Side-chain swaps in a minibinder against single-stranded DNA-binding protein

The target is single-stranded DNA-binding protein, with the sequence: MAINVITVSGNLGKDCEQRWTPAGKAVASFSLPVKQGYGEHEKTSWVICKMFGAKAEKLPEHLKKGMKVTVTGEFIMEEWTGQDGNKRSAPVIIVNQLDFSNNQAGSQKPQTQQAPARNEPPMDFDYDVPF

The starting binder has the sequence: SYFDELEKILEKYVEFIVLTLPDKEAGRFFDGMLNALEIMAKNDPDNADEYQMIIQSIPTDFLMYKDIKRNQ

Nothing here is measured; all structures and all effects on binding are computed predictions.

For the Pro59Ile variant, binding to the target probably improves by a large margin. Proline, in the binder's third helix, only grazes target Ile48, whereas isoleucine rests firmly against it. The likely benefit is a better nonpolar fit, and perhaps a steadier helix, since proline lacks the amide hydrogen that helical hydrogen bonding requires. Elsewhere, binder Ser57 gains a hydrogen bond to target Lys14, while binder Asp61 loses its salt bridge to that lysine and binder Arg28 eases off target Gly82. This variant becomes the template, the design on which further swaps are made.

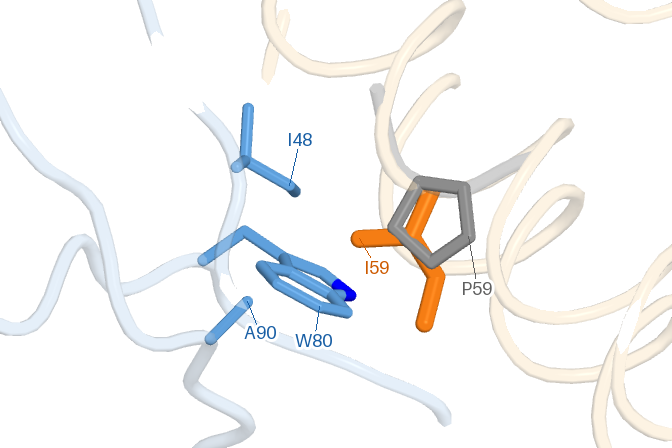
Pro59Ile beside target Ile48, Trp80 and Ala90, with the old side chain in gray, the new one in orange and target residues in blue. Here and below, any dashes link polar atoms that lie close in one sampled model; the discussion ignores those that don't recur across predictions.

Against the target, the Arg28Lys variant is predicted to perform on par with the template. In the binder's second helix, either side chain merely brushes target Thr81, Gly82 and Gln83. The swap keeps the positive charge and disturbs no firm contact, and the template is retained.

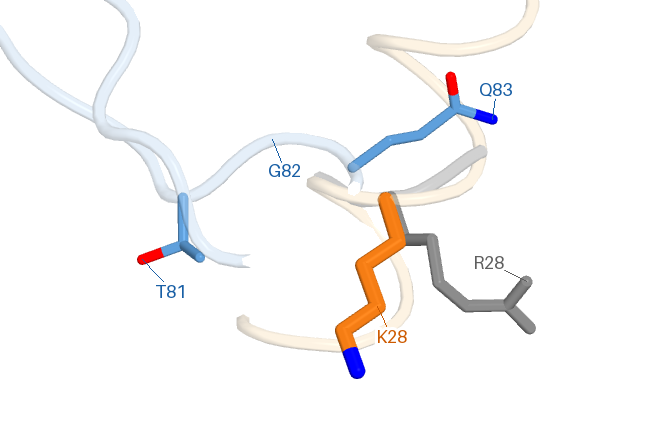
Arg28Lys near target Thr81, Gly82 and Gln83.

The Arg28Ile variant looks like neither a gain nor a loss in predicted binding. Isoleucine removes the charge altogether, yet skims the same target residues as arginine. Charge therefore seems to matter little at this peripheral position, and Arg28 stays.

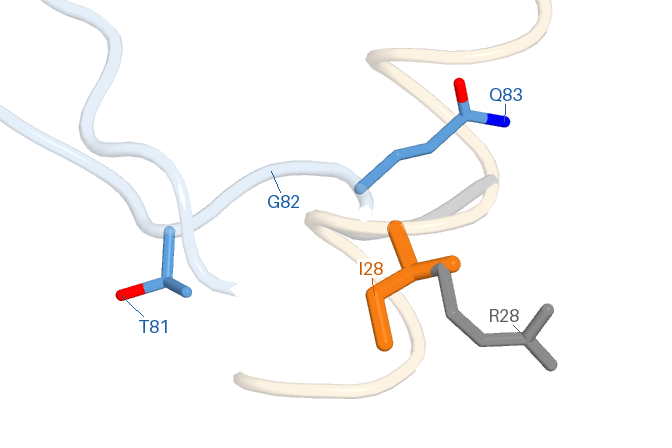
Arg28Ile alongside target Thr81, Gly82 and Gln83.

The Glu38Gln variant is expected to bind the target about as tightly as the template. Glutamate, in the second helix, forms a salt bridge with target Arg88, while the neutral amide finds no lasting partner. Binder Thr60 also loses contact with target Ile48. The salt bridge appears dispensable, perhaps because water competes well for such charges. The swap is not kept.

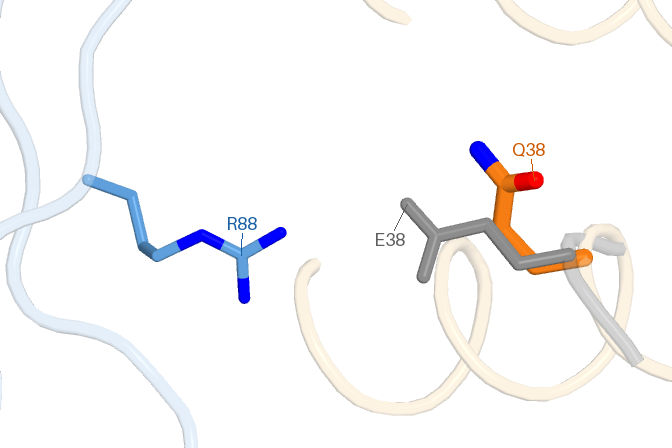
Glu38Gln with target Arg88.

With Leu63Gln, binding probably deteriorates sharply. Leucine, in the third helix, lies against target Glu78 and Trp80; glutamine keeps Glu78 and reaches Ile48 but leaves the tryptophan. A polar amide is plausibly a poor substitute for a hydrocarbon next to an aromatic ring. New hydrogen bonds from binder Arg28 and Lys66 to the backbone of target Thr81 and Glu79, respectively, do not make up the difference, nor does relief of the like-charge approach between binder Asp67 and target Glu78. Leu63 stays.

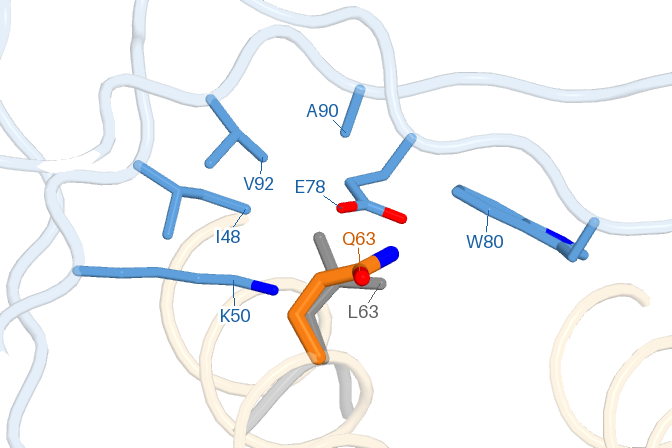
Leu63Gln among target Ile48, Glu78, Trp80 and their neighbors.

The Gly32Asn variant performs, by prediction, on par with the template. Glycine, in the second helix, hardly meets target Gln83, whereas asparagine leans against it and forms a hydrogen bond. A bond between surface amides may do little more than replace bonds to water. The template is unchanged.

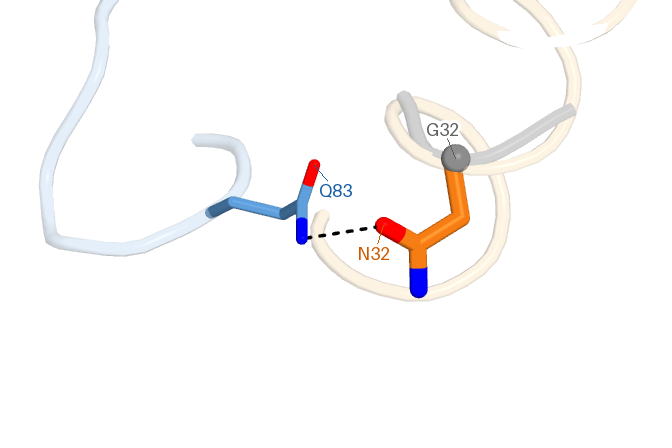
Gly32Asn next to target Gln83.

The Asp31Gly variant looks like a step backward in predicted binding. From the second helix, aspartate fits against target Gly82, Gln83 and Arg88, with a hydrogen bond to the Gln83 backbone and a salt bridge to Arg88. Glycine leaves only faint contact, and binder Glu7 now sits near the like charge of target Glu17. The lost polar anchor is the likely cost, although glycine may also loosen the helix. Asp31 is retained.

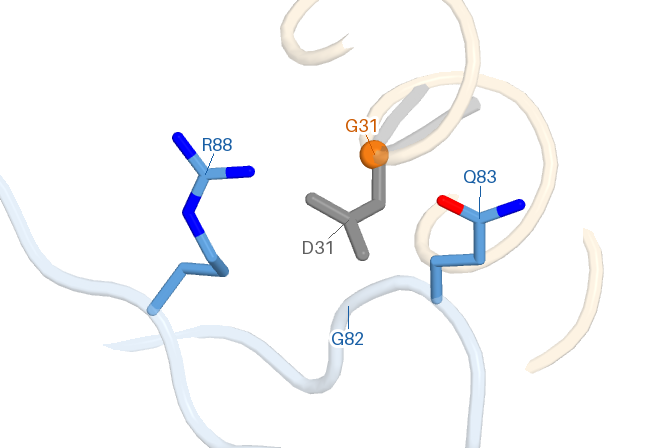
Asp31Gly with target Gly82, Gln83 and Arg88.

The Phe30Tyr variant is predicted to bind much less tightly than the template. Both rings, projecting from the second helix, lie against target Trp80, so that contact does not explain the loss. The added hydroxyl may lack room or a polar partner. Elsewhere, binder Thr60 leaves target Ile48, binder Met53 meets target Lys14, and binder Glu7 approaches target Glu17. The swap is dropped.

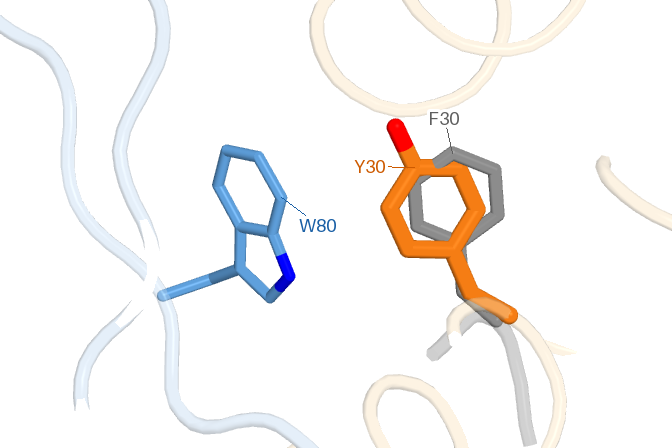
Phe30Tyr beside target Trp80.

For the Leu63Met variant, binding probably weakens. Methionine preserves leucine's contacts with target Glu78 and Trp80 and adds Ile48, while binder Thr60 loses its hold on Ile48. The penalty is smaller than with glutamine, which suggests that nonpolar character helps but that leucine's compact, branched shape also matters. Leucine remains in the template.

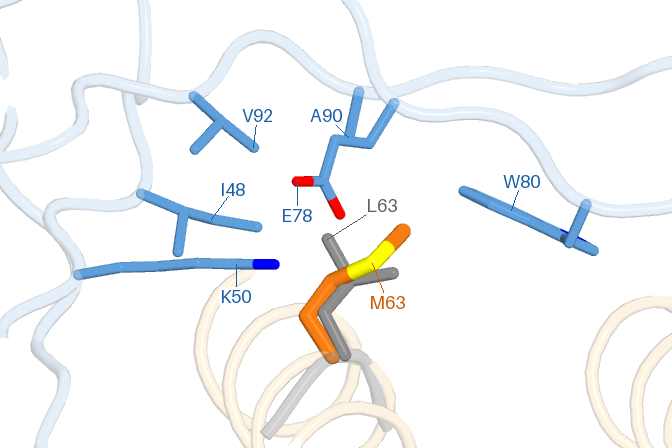
Leu63Met in the neighborhood of target Ile48, Glu78 and Trp80.

Against the target, the Lys66Arg variant is predicted to perform better than the template. Lysine, in the third helix, makes only glancing contact with target Trp80. Arginine forms a salt bridge with target Glu78 and a hydrogen bond to the backbone of target Glu79. Since the charge is the same, the gain probably comes from the reach of the guanidinium group and its ability to donate hydrogen bonds in several directions. This variant, carrying Ile59 and Arg66, becomes the template.

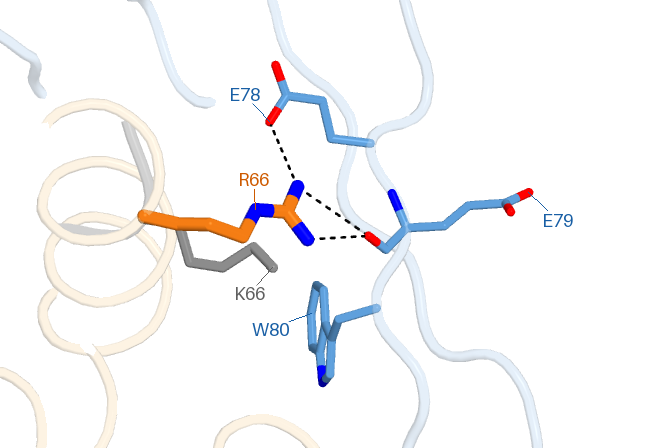
Lys66Arg with target Glu78, Glu79 and Trp80.

The Asn35Gln variant looks like an even trade in predicted binding. Either amide, extending from the second helix, hydrogen-bonds to target Gln83. The flexibility of these side chains apparently absorbs the extra length, and Asn35 stays.

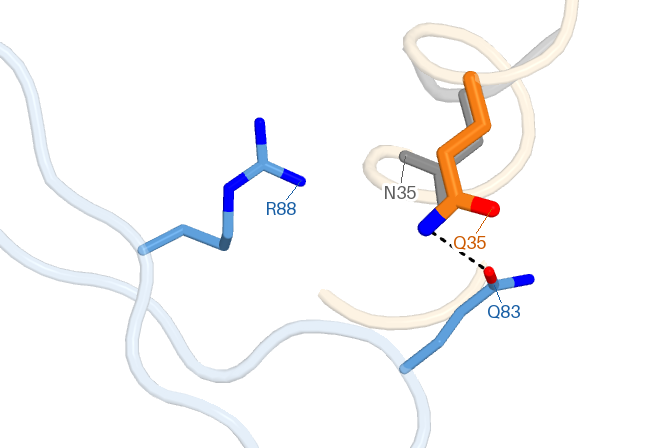
Asn35Gln near target Gln83 and Arg88.

The Phe30Tyr variant, made now on the Arg66 template, is expected to bind far less tightly than that template. The ring still meets target Trp80, and binder Arg28 and Gln52 gain contact with target Gln83 and Trp46, respectively. These side effects differ from the earlier ones while the penalty recurs, which points to the hydroxyl itself as the likely cause. Phenylalanine is kept.

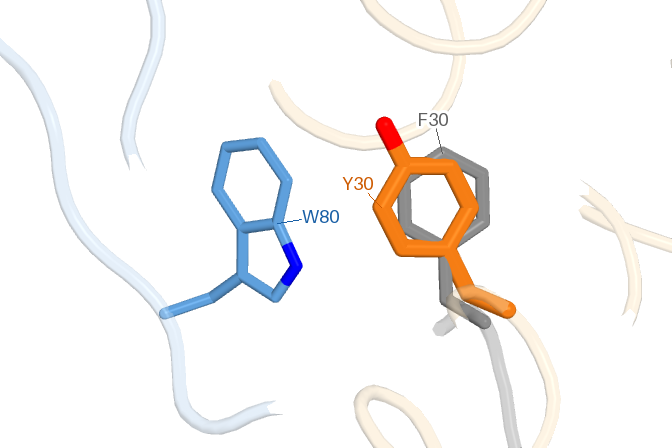
Phe30Tyr against target Trp80.

With Arg28Lys on the present template, binding probably persists unchanged. As before, both side chains stay at the fringe of target Thr81, Gly82 and Gln83, with no firm interaction to gain or lose. The swap is not carried forward.

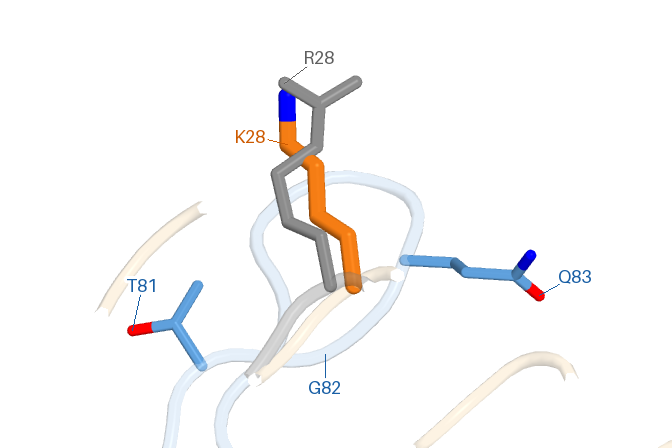
Arg28Lys beside target Thr81, Gly82 and Gln83.

The Tyr65Phe variant is predicted to perform on par with the template. Removing the hydroxyl from this third-helix residue abolishes a hydrogen bond to target Arg19 and leaves the ring in slight contact. Binder Arg28 settles against target Gln83, and binder Glu11 nears the like charge of target Glu17. The hydrogen bond seems to contribute little on balance. Tyr65 stays.

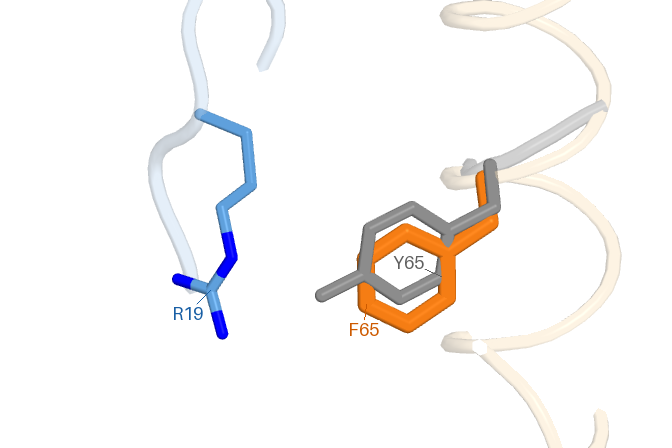
Tyr65Phe with target Arg19.

The Gly32Ala variant looks equivalent to the template in predicted binding. Like glycine, alanine scarcely reaches target Gln83. Alanine generally suits a helix better, but no such benefit shows here, and the template stands.

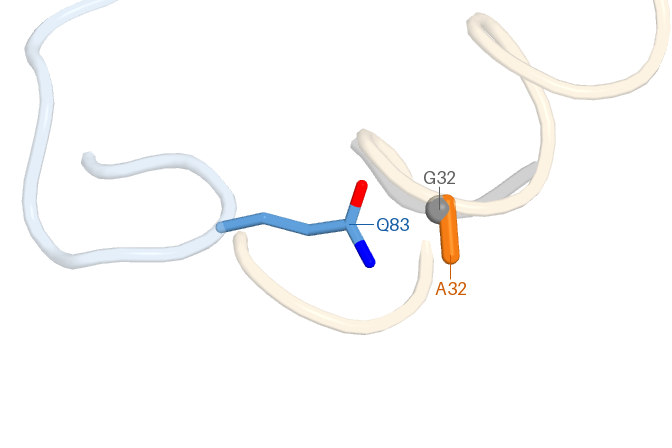
Gly32Ala near target Gln83.

The Gly32Gln variant is expected to bind about as tightly as the template. The longer side chain makes the contact with target Gln83 that glycine all but lacks, while binder Asp61 comes near the like charge of target Glu17. Together with asparagine and alanine, this suggests a tolerant position where extra contact earns little. Gly32 is retained.

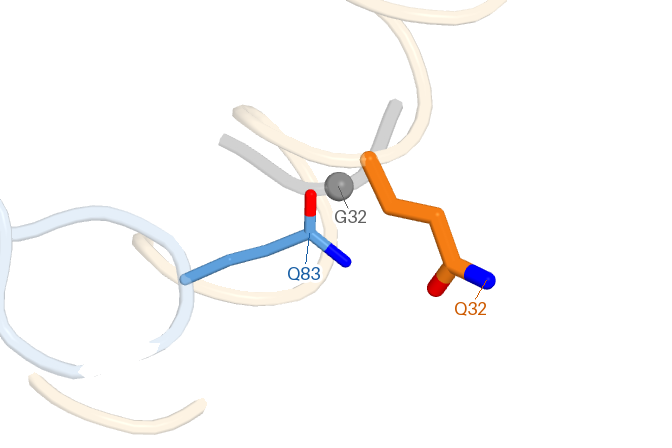
Gly32Gln alongside target Gln83.

For the Ile59Pro variant, binding probably deteriorates. In the present template, isoleucine lies against both target Ile48 and Trp80; proline keeps only a light touch on Ile48. Binder Ser57 loses its hydrogen bond to target Lys14, and binder Met53 leaves target Gly13. Binder Glu11 shifts its salt bridge from target Arg19 to Lys14 and approaches Glu17, while binder Lys24 meets target Thr81. The reversal supports the inference that isoleucine both fills a nonpolar site and helps seat the helix. Ile59 stays.

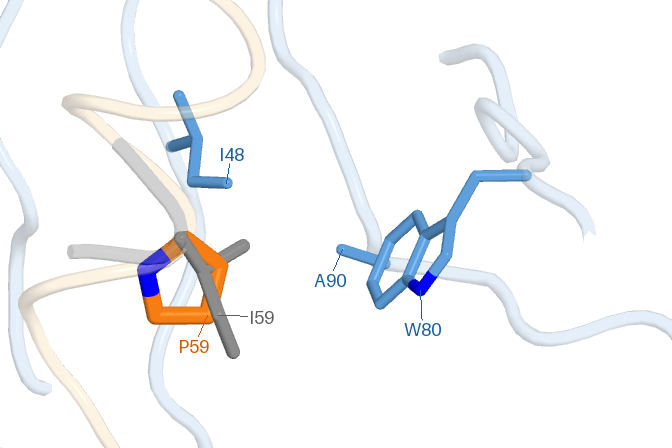
Ile59Pro with target Ile48, Trp80 and Ala90.

Against the target, the Ile68Tyr variant is predicted to perform far worse than the template. Isoleucine, near the end of the third helix, nestles against target Arg19, Thr21 and Val27. Tyrosine keeps Thr21 and Val27 but loses Arg19, perhaps because its long, flat ring fits poorly in a site suited to a compact side chain. Binder Glu11 gains a salt bridge to target Lys14 while nearing Glu17, and binder Leu34 meets target Arg88. The swap is discarded.

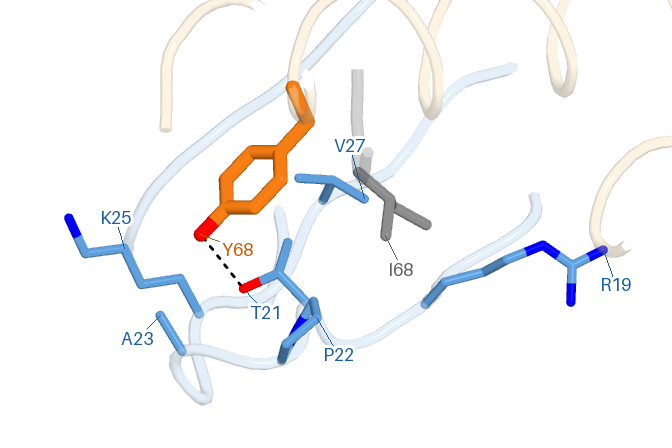
Ile68Tyr among target Arg19, Thr21, Val27 and nearby residues.

The Phe30Leu variant looks level with the template in predicted binding. Leucine takes over the contact with target Trp80, although binder Leu63 loses its own contact with that ring. Aromaticity thus seems unnecessary at binder position 30: a smaller hydrocarbon serves, whereas the larger, more polar tyrosine does not. The template keeps phenylalanine.

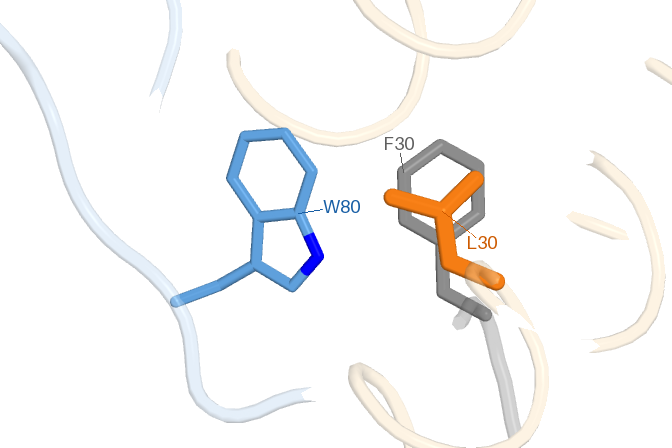
Phe30Leu next to target Trp80.

The best design overall carries Pro59Ile and Lys66Arg. It is predicted to bind far better than the starting binder, and its interface is modelled with confidence. Its sequence is: SYFDELEKILEKYVEFIVLTLPDKEAGRFFDGMLNALEIMAKNDPDNADEYQMIIQSIITDFLMYRDIKRNQ

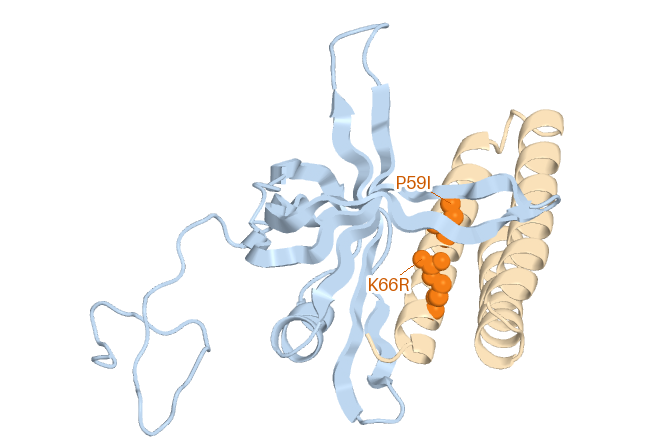
The whole final complex, with the target in pale blue, the binder in pale orange and the side chains that differ from the start as orange spheres.

For this target, the predictions favor well-fitted nonpolar side chains around its Ile48 and Trp80. On the binder, that means isoleucine at position 59, leucine at 63, and phenylalanine or leucine at 30. They also favor isoleucine at binder position 68, against target Arg19, Thr21 and Val27. The polar groups that appear to count engage both a target charge and the target backbone: binder Asp31 with Arg88 and the Gln83 backbone, and binder Arg66 with Glu78 and the Glu79 backbone. Other binder residues line the modelled interface but are untested, including Met53 and Gln56 at target Trp46, Phe62 at target Trp80, and Asp67 at target Lys50.

The predictions disfavor proline at binder position 59, glycine at 31, glutamine or methionine at 63, and tyrosine at 30 or 68. Positions 28, 32, 35, 38 and 65 tolerate the swaps tried, even where a hydrogen bond or salt bridge comes or goes. What the predictions reward is close fit at the nonpolar sites and a few well-placed charged side chains, rather than added contact for its own sake.